Nanobody design against a DUF4180 domain-containing protein

The target is a DUF4180 domain-containing protein from Bacteroidota: MKEKTIISHKNDGLTFLEIRSEEQFINNVQDVPDLFGELYGQYYDGIILYERNITPDFFDLQTKLAGEILQKFSNYRIRLVIVGDWSKYTSRSLEAFICESNRGKTVNFSSSPTEALELLSRIN

The starting nanobody, numbered sequentially along its chain, is: EVQLVESGGGLVQPGRSLTLSCAASGFTLEFSLSGWYRQAPGKQRELVAAIVDESTNYADSVKGRFTISRDNAKNSIYLQMNSLRPEDTALYYCAARLGGPDAPYWGQGTQVTVSS

Folding the sequences together gives this model.
């Protein structure tokens, strides 16, 4: 019974799918297209994920996992917002990565689902 | 101009096989979310199979019988339909989503009829 709960958010012609789960289900790069395929029956412009659902290796930039995963979202032109507590990360390289990602529209880091939805609503 | 063109439909007996093809032009399928839908008379269009990168997903009603694949060199996707049943009778559509705000593109459909 530990499956994903998908919540659809519609705003100004855009559709975003919030994925709620207690499990870590993004463990490697291939899990991203697997997720896209799971969601294909629904139209969506972007996905909201939680930090808890992503392997901690994503946040260790030496693994290069973050760059590879974000490239998948870019290749398929699917927007991503990751919701989490970013204040606990003190690495200067990770802080710079988050800051640079937040200057763009493809992948953003947010502190709450409310903030994520506000960000997605305003960027157009 | 973006186009999706289905082919390979026809009349077949129950238990037989059929392969549908969908050729894309005006864009590259490799980085698209693409798949097959079907619509039986009087019913809503339903997802049959999807392919994203190397990941495939199927409607429960076709799992184990249908296989979707993509050939990037021919810019085409295929649906191999085995063990066909009368309830598989429908107009089959190829669809692709290019990403971003654009709506999915649809082919014109190819009819599959499974009858004795």
């Amino acid at each position: 019974m530990k499956e994903k709960t998908i919540i659809s958010h519609k705003n100004d012609g855009l559709t975003f799918l919030e994925i709620r789960s207690e499990e870590q289900f993004i463990n490697n790069v291939q899990d991203v297209p697997d997720l896209f395929g799971e969601l294909y029956g629904q139209y969506y412009d972007g996905i909201i994920l939680y930090e808890r659902n992503i392997t901690p290796d994503f946040f260790d930039l030496q693994t290069k996992l973050a760059g590879e995963i974000l490239q998948k979202f870019s290749n398929y032109r699917i927007r991503l917002v990751i919701v989490g507590d970013w204040s606990k990360y003190t690495s200067r390289s990770l802080e710079a990565f988050i800051c640079e990602s937040n200057r763009g529209k493809t992948v953003n880091f947010s502190s709450s689902p409310t903030e994520a939805l506000e960000l997605l609503s305003r960027i157009n | 101009e973006v186009q999706l063109v289905e082919s390979g439909g026809g009349l077949v007996q129950p238990g037989r096989s059929l392969t549908l093809s969908c050729a894309a032009s005006g864009f590259t399928l490799e980085f698209s979310l693409s798949g097959w839908y079907r619509q039986a008379p009087g019913k809503q269009r339903e997802l049959v199979a999807a392919i994203v990168d190397e990941s495939t997903n199927y409607a429960d009603s076709v799992k184990g019988r249908f296989t979707i694949s993509r050939d990037n060199a021919k810019n085409s996707i295929y649906l191999q339909m085995n063990s066909l049943r009368p309830e598989d009778t429908a107009l089959y559509y190829c669809a692709a989503r290019l990403g971003g705000p654009d709506a999915p593109y649809w082919g014109q459909g190819t009819q599959v009829t499974v009858s004795s």

All structures and binding changes here are computed predictions, not measurements.

The first variant changes binder Ser55 to Asp and Leu98 to Ile. Ser55, in CDR2, hydrogen-bonds to target Gln30 and Asp34, and the Leu98 backbone, in CDR3, bonds to target Arg77. With the binder so modified, predicted affinity falls, and the starting design remains the incumbent. No reliable pose emerges, but a carboxylate beside target Asp34 would plausibly be repelled.

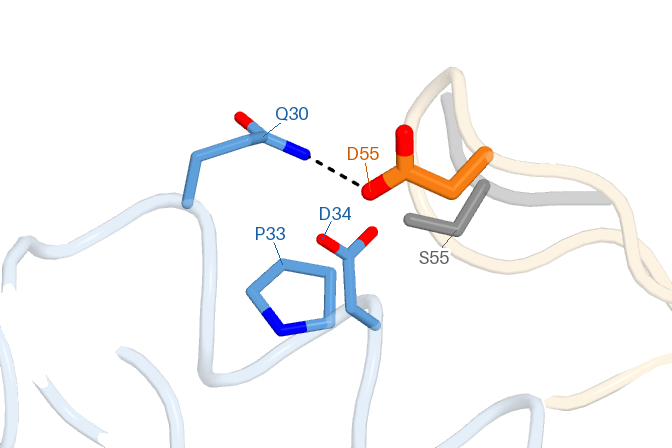
Ser55 to Asp near target Gln30, Pro33 and Asp34, with the old side chain gray, the new one orange and target residues blue. The close-ups each come from a single predicted structure, whose polar contacts are dashed; some don't hold up in repeat predictions, and the text doesn't count them.

Next come Gly35 to Met in CDR1 and Asn57 to Ser in CDR2. The glycine backbone bonds to target Tyr40, while the asparagine bonds to and rests on target Gly37. Once these changes are made, the modelled interaction is undermined. The binder's placement is uncertain, so crowding at 35 and shorter reach at 57 are only possibilities.

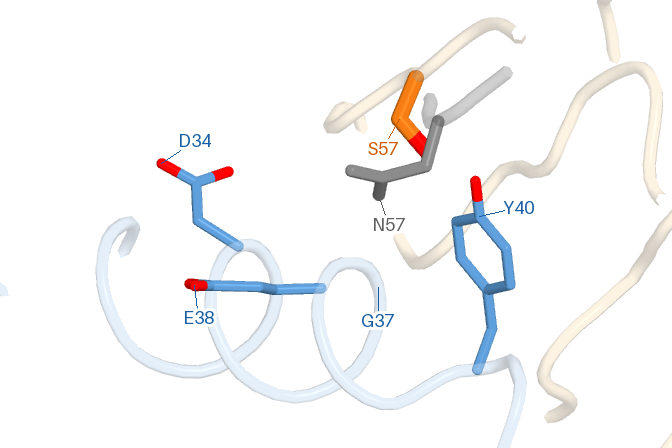
Asn57 to Ser beside target Gly37, Glu38 and Tyr40.

Another variant combines Glu30 to Thr, Gly35 to Asn, Ala50 to Pro and Arg97 to Leu. Glu30 grazes target Tyr76, Gly35 and Ala50 meet target Tyr40, and Arg97 engages target Tyr43 and Tyr44. Were the binder to take these on, a large loss of binding would be expected. No dependable structure explains it, though proline may distort the strand at 50.

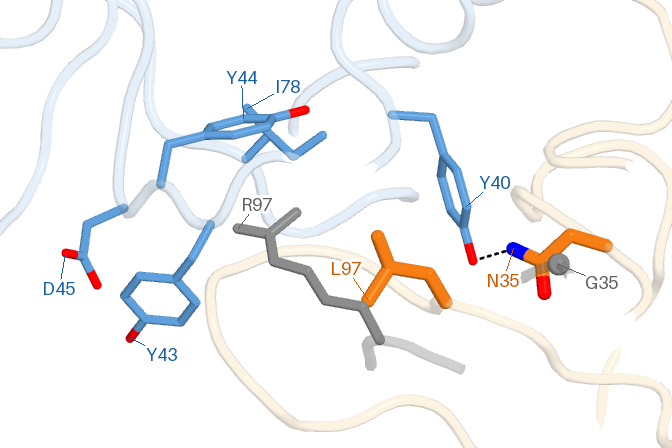
Arg97 to Leu and Gly35 to Asn near target Tyr40, Tyr43 and Tyr44.

Glu54 to Pro accompanies Arg97 to Tyr, Gly99 to Gln and Gly100 to Val. Besides the arginine's contacts, Glu54 brushes target Gln30, Gly99 brushes target Tyr76 and Arg77, and Gly100 shares a backbone bond with that Arg77. Taken as a set, the changes appear to strongly disfavor predicted binding. The pose is unresolved; adding proline and removing two glycines may restrict the loops.

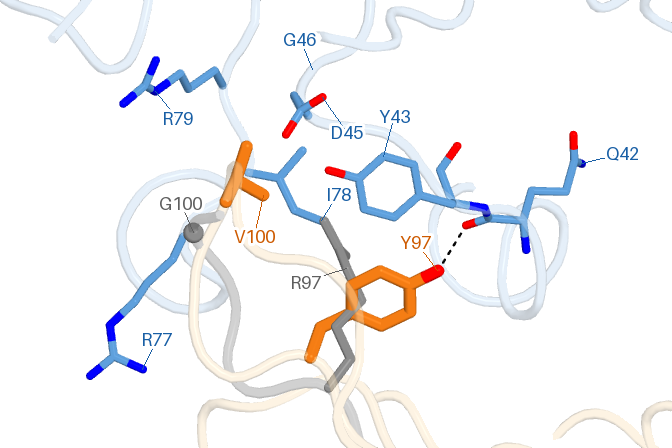
Arg97 to Tyr and Gly100 to Val near target Tyr43 and Arg77.

The next set is Ser34 to Thr, Glu54 to Ala, Leu98 to Tyr and Gly100 to Met. The first two positions skim target Tyr40 and Gln30 respectively, and the others bond to target Arg77 through their backbones. The variant likely ranks alongside the incumbent in predicted binding and is not kept. Tyr98 and Met100 lie against target Arg77, the tyrosine also hydrogen-bonding to it, so side-chain contacts may simply replace backbone ones.

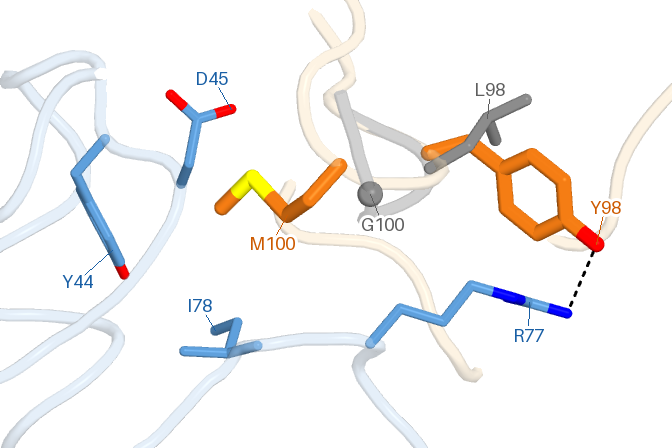
Gly100 to Met and Leu98 to Tyr around target Arg77 and Ile78.

In CDR2, Val52 to Ser is paired with Asn57 to Asp. The valine nestles among target Pro33, Phe36, Gly37 and Tyr76, and the asparagine also meets Gly37. Through these changes, computed affinity drops sharply. No trustworthy pose results, but serine probably covers this nonpolar patch poorly, and aspartate cannot donate asparagine's hydrogen bond.

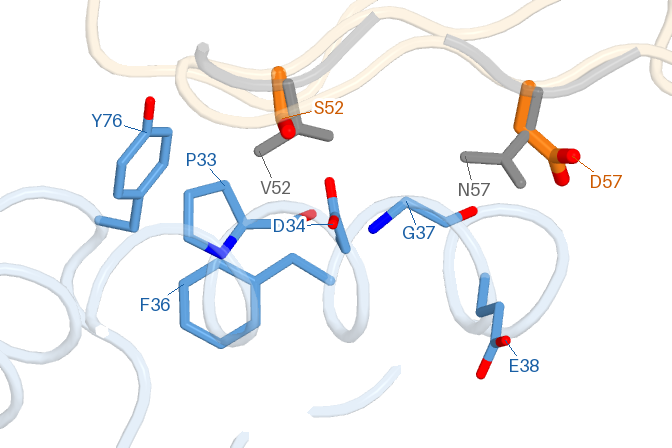
Val52 to Ser and Asn57 to Asp, laid onto the earlier pose, near target Pro33, Phe36, Gly37 and Tyr76.

Ser55 to Asp returns with Ala95 to Lys. The serine bonds to target Gln30 and Asp34, and the alanine backbone to target Tyr40. Once both are made, the predicted interaction weakens. The geometry is unsettled; repulsion from target Asp34 fits both Asp55 variants, though neither isolates it.

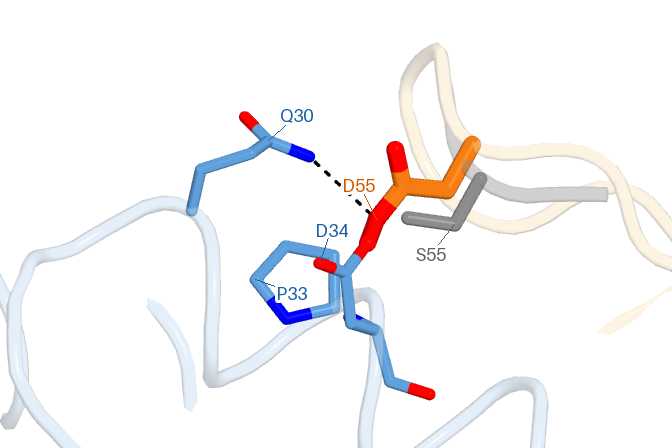
Ser55 to Asp beside target Gln30 and Asp34.

Phe31 to Tyr, Ser34 to Asp, Ala50 to Trp and Asp102 to Val come together. Phe31 lies on target Asn75 and Tyr76, Ala50 meets target Tyr40, which Ser34 grazes, and the Asp102 backbone bonds to target Tyr43. Were the binder to adopt them, the predicted result would be improved binding, so this becomes the incumbent. Tyr31 keeps the same partners, Trp50 spans target Gly37 and Tyr40, and binder Asp34 and Val102 make only glancing contact. The broad indole may outweigh packing lost at binder Leu33, Tyr37 and Asn57, but its share cannot be separated.

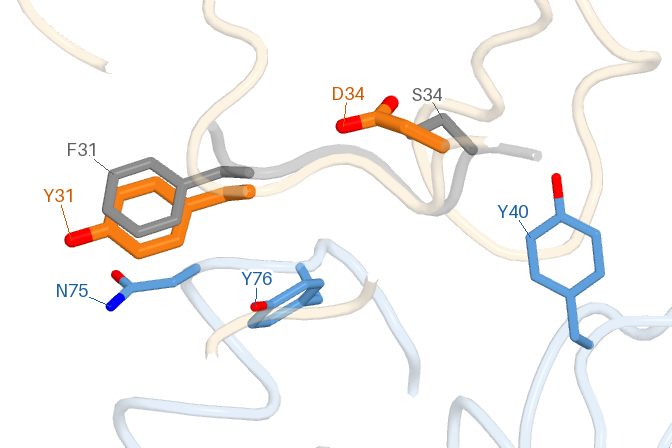
Phe31 to Tyr and Ser34 to Asp with target Tyr40, Asn75 and Tyr76.

On this background, Tyr31 to Asp and Arg97 to Gly replace the ring on target Asn75 and Tyr76 and an arginine now bonded to the backbone of target Tyr40 and Gln42. Taken together, they appear to heavily disfavor modelled binding. The binder finds no clear placement, perhaps because aromatic packing is gone and CDR3 is looser.

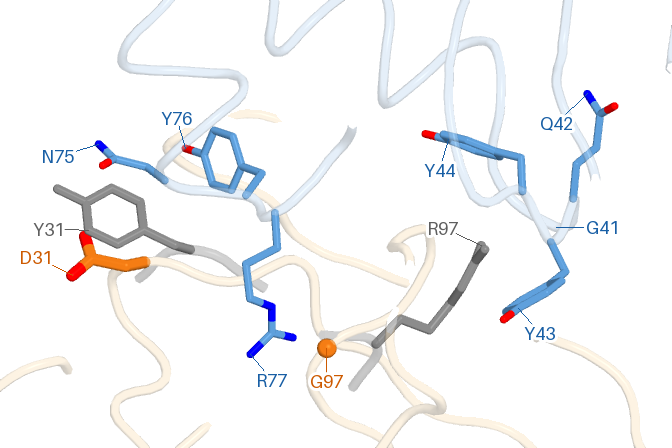
Arg97 to Gly and Tyr31 to Asp near target Gln42, Asn75 and Tyr76.

Leu33 to Met is tried with Val52 to Thr. The leucine sits against target Tyr40 and Tyr76, the valine against target Pro33, Gly37 and Tyr76. With this pair, the binder is predicted to rank far below the incumbent. Met33 adds target Phe36 and Ile78, Thr52 bonds to the target Pro33 backbone and shifts its packing to Phe36, and binder Tyr31 leaves target Tyr76. As with serine earlier, a hydroxyl at 52 may suit the nonpolar patch badly.

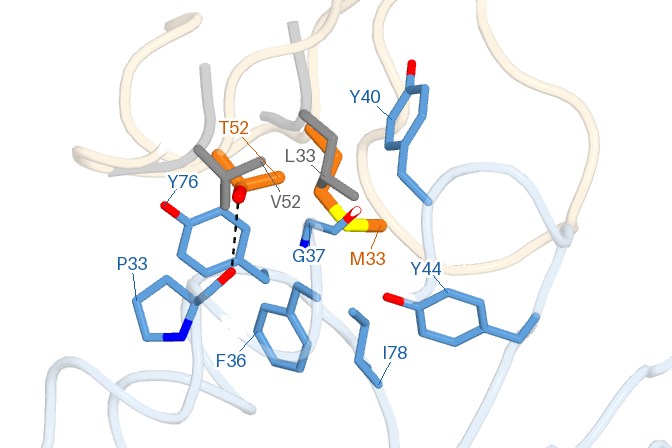
Leu33 to Met and Val52 to Thr among target Pro33, Phe36, Tyr40 and Tyr76.

Tyr31 to Gln and Trp50 to Tyr alter two rings, the first on target Asn75 and Tyr76, the second on target Gly37 and Tyr40. So modified, the binder's predicted affinity falls steeply. Without a credible pose, reduced aromatic surface is only a plausible cause.

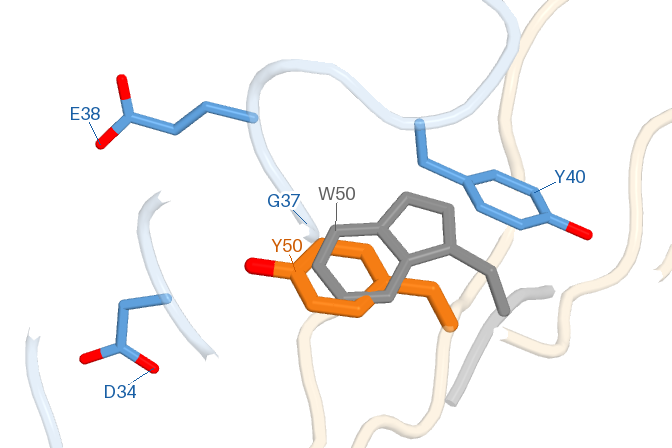
Trp50 to Tyr beside target Gly37 and Tyr40.

Glu54 to Leu and Arg97 to Leu replace a faint contact with target Gln30 and hydrogen bonds to the backbone of target Tyr40 and Gln42. Once they are made, the computed interaction is about preserved, and the incumbent stays. Leu54 remains peripheral, while Leu97 leans on target Tyr40, suggesting that packing can stand in for the arginine's bonds.

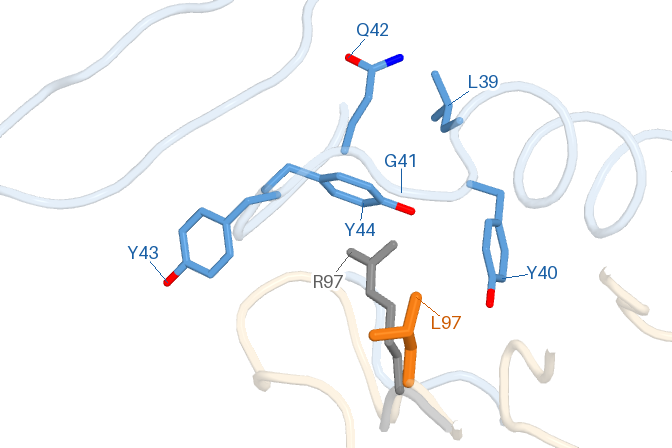
Arg97 to Leu near target Tyr40, Gln42 and Tyr43.

The next variant carries binder Asp34 to Trp, Ser55 to Glu, Arg97 to Met and Val102 to Met. Positions 34 and 102 skim target Tyr40 and Tyr43, Ser55 bonds to target Asp34, and Arg97 holds the target backbone. Were all four adopted, the expected result would be much weaker binding. Met97 covers target Tyr40 and Gly41, and Met102 reaches target Tyr44 and Ile78, but binder Trp50 loses Tyr40 and Glu55 trades its hydrogen bond for packing against target Gln30. Those losses may dominate, and again an acid occupies 55.

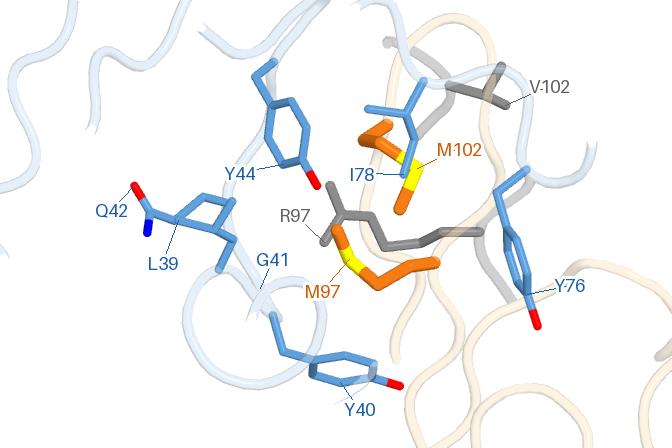
Arg97 to Met and Val102 to Met near target Tyr40, Gly41, Tyr44 and Ile78.

Asp53 to Lys comes with Arg97 to Tyr. The aspartate forms a salt bridge with target Lys72 and contacts target Pro33 and Tyr76, while the arginine bonds to the target backbone. As a pair, these appear to greatly disfavor predicted binding. No firm pose is available, but lysine facing lysine would probably repel, and Tyr97 has now featured in two large losses.

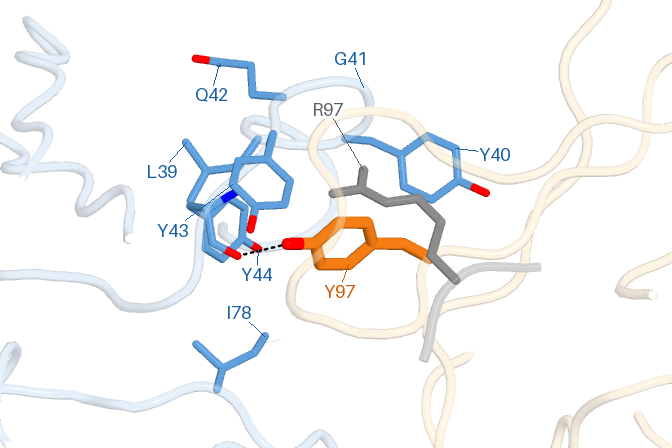
Arg97 to Tyr near target Tyr40, Gln42 and Tyr43.

Asp53 to Glu lengthens that same partner of target Lys72, and Val102 to Arg replaces a residue that hardly reaches target Tyr43. With both, the binder likely ranks above the incumbent in computed binding, and it takes over. Glu53 keeps the salt bridge and both packs against and hydrogen-bonds to target Tyr76. Arg102 pairs with target Asp45 and bonds to the target Gly13 backbone, and binder Tyr31 gains a bond to target Asn75. Complementary charges at both sites may explain the gain.

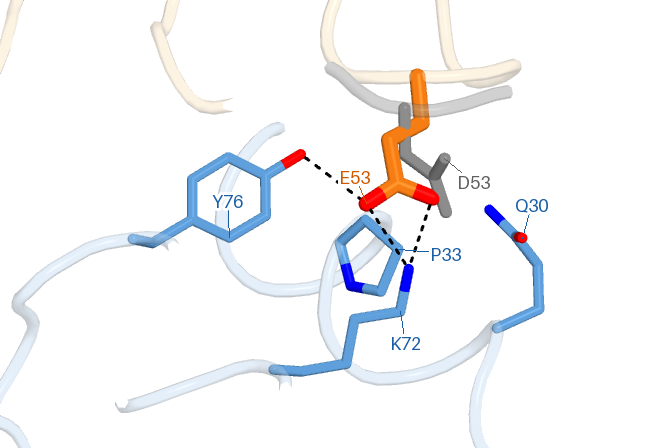
Asp53 to Glu with target Pro33, Lys72 and Tyr76.

Binder Asp34 to Arg and Glu54 to Arg reverse two charges that lightly touch target Tyr40 and Gln30. Through these changes, modelled affinity declines. Arg54 settles against target Gln30 and binder Tyr37 regains target Tyr40, so the contacts do not explain the decline.

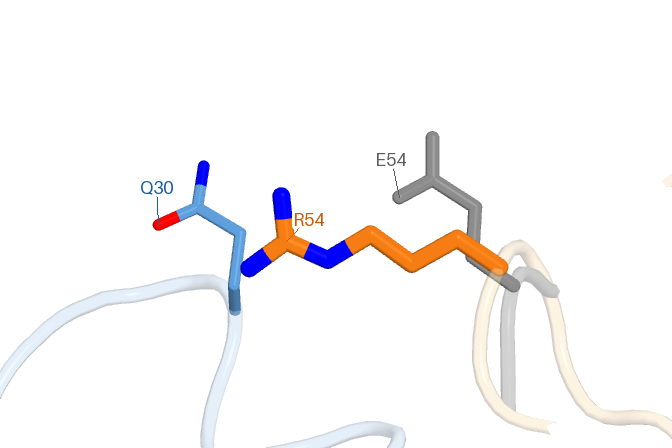
Glu54 to Arg beside target Gln30.

Leu33 to Met returns, now with Pro101 to Arg. The leucine rests on target Tyr40 and Tyr76, and the proline has no consistent partner. Once both are made, the predicted interaction is strengthened, giving a new incumbent. Met33 contacts target Phe36, Tyr40 and Ile78, while Arg101 only brushes target Tyr43 and Tyr44. CDR3 gains bonds to target Tyr76 and Thr15 and loses one to Arg77. Either flexible methionine packing or the loop's adjustment could be responsible, and the earlier Met33 loss now points more toward Thr52.

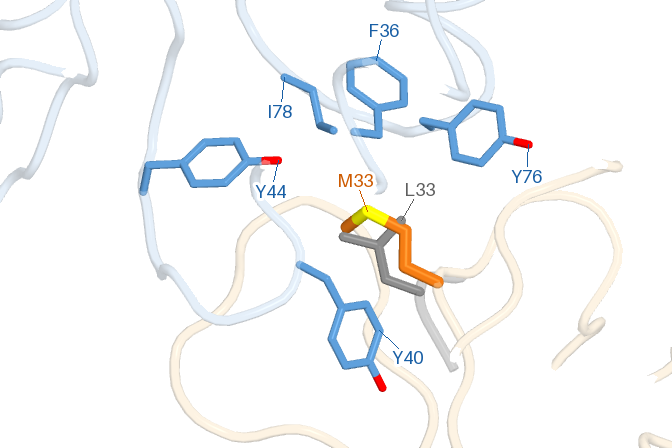
Leu33 to Met among target Phe36, Tyr40 and Ile78.

Glu30 to Leu, Tyr31 to Phe, Glu53 to Asp and Arg102 to Gln follow. Glu30 grazes target Tyr76, Tyr31 covers target Asn75 and Tyr76, and Glu53 pairs with target Lys72. Arg102 now contacts target Thr15 and Tyr43, close to the like charge of target Lys10. Were the binder to take these on, predicted binding would be essentially unchanged, so the incumbent stands. Phe31 and Asp53 keep the packing and salt bridge. Gln102 loses most contact, perhaps offset by relieved repulsion and a new bridge from binder Arg101 to target Asp45.

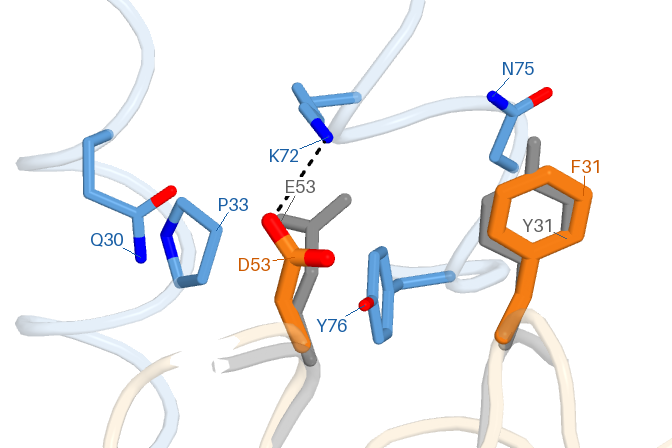
Glu53 to Asp and Tyr31 to Phe near target Lys72, Asn75 and Tyr76.

Gly35 to Met and Gly100 to Tyr add side chains where the backbone bonds to target Tyr40 and Tyr44 respectively. Taken together, they appear to disfavor computed binding and are not kept. Met35 presses on target Tyr40 and Tyr100 on target Arg77, but both backbone bonds disappear, along with CDR3 bonds to target Tyr76 and Thr15. The packing probably fails to repay those losses.

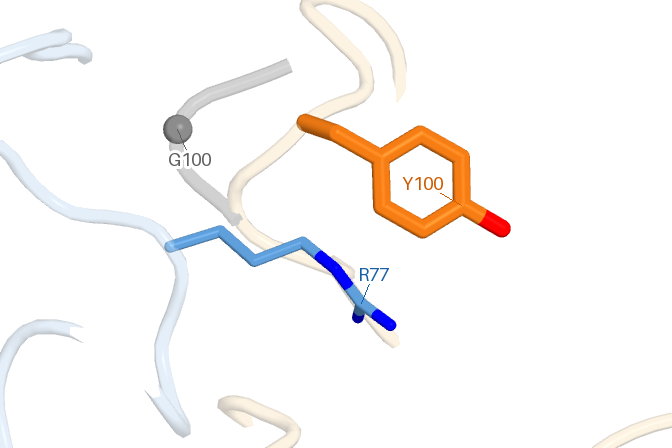
Gly100 to Tyr beside target Arg77, with the old binder laid onto the new pose.

The best design overall carries Phe31 to Tyr, Leu33 to Met, Ser34 to Asp, Ala50 to Trp, Asp53 to Glu, Pro101 to Arg and Asp102 to Arg. It is predicted to bind far better than the start, with moderate confidence in its interface. Its sequence is: EVQLVESGGGLVQPGRSLTLSCAASGFTLEYSMDGWYRQAPGKQRELVAWIVEESTNYADSVKGRFTISRDNAKNSIYLQMNSLRPEDTALYYCAARLGGRRAPYWGQGTQVTVSS

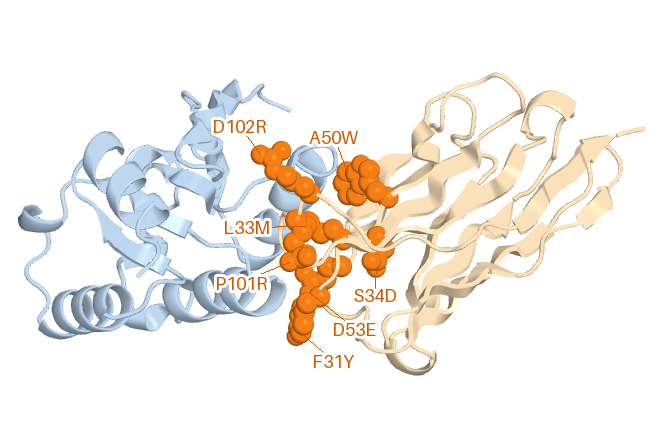
The final complex, with the target pale blue, the binder pale orange and side chains that differ from the start as orange spheres.

The predictions favor a binder that covers the target's largely nonpolar surface around Pro33, Phe36, Gly37, Tyr40 and Tyr76. On the binder, that means Tyr or Phe at 31, a flexible hydrophobe such as Met at 33, Trp at 50 and Val at 52. Around this core, they favor an acid at 53 for target Lys72, Ser at 55 for target Asp34, and Gly at 35 for a backbone bond to target Tyr40. CDR3 contributes backbone bonds from Gly99 and Gly100 and packing against target Tyr43. It allows some latitude, since Leu97, Met100 and Gln102 each appear in variants that hold level.

The changes to avoid, judging by predicted losses, are a hydroxyl at 52, a positive charge at 53, an acid at 55, added bulk at 35, loss of the ring at 31, and Tyr or Gly at 97. Every variant combines changes, so each of these preferences remains an inference.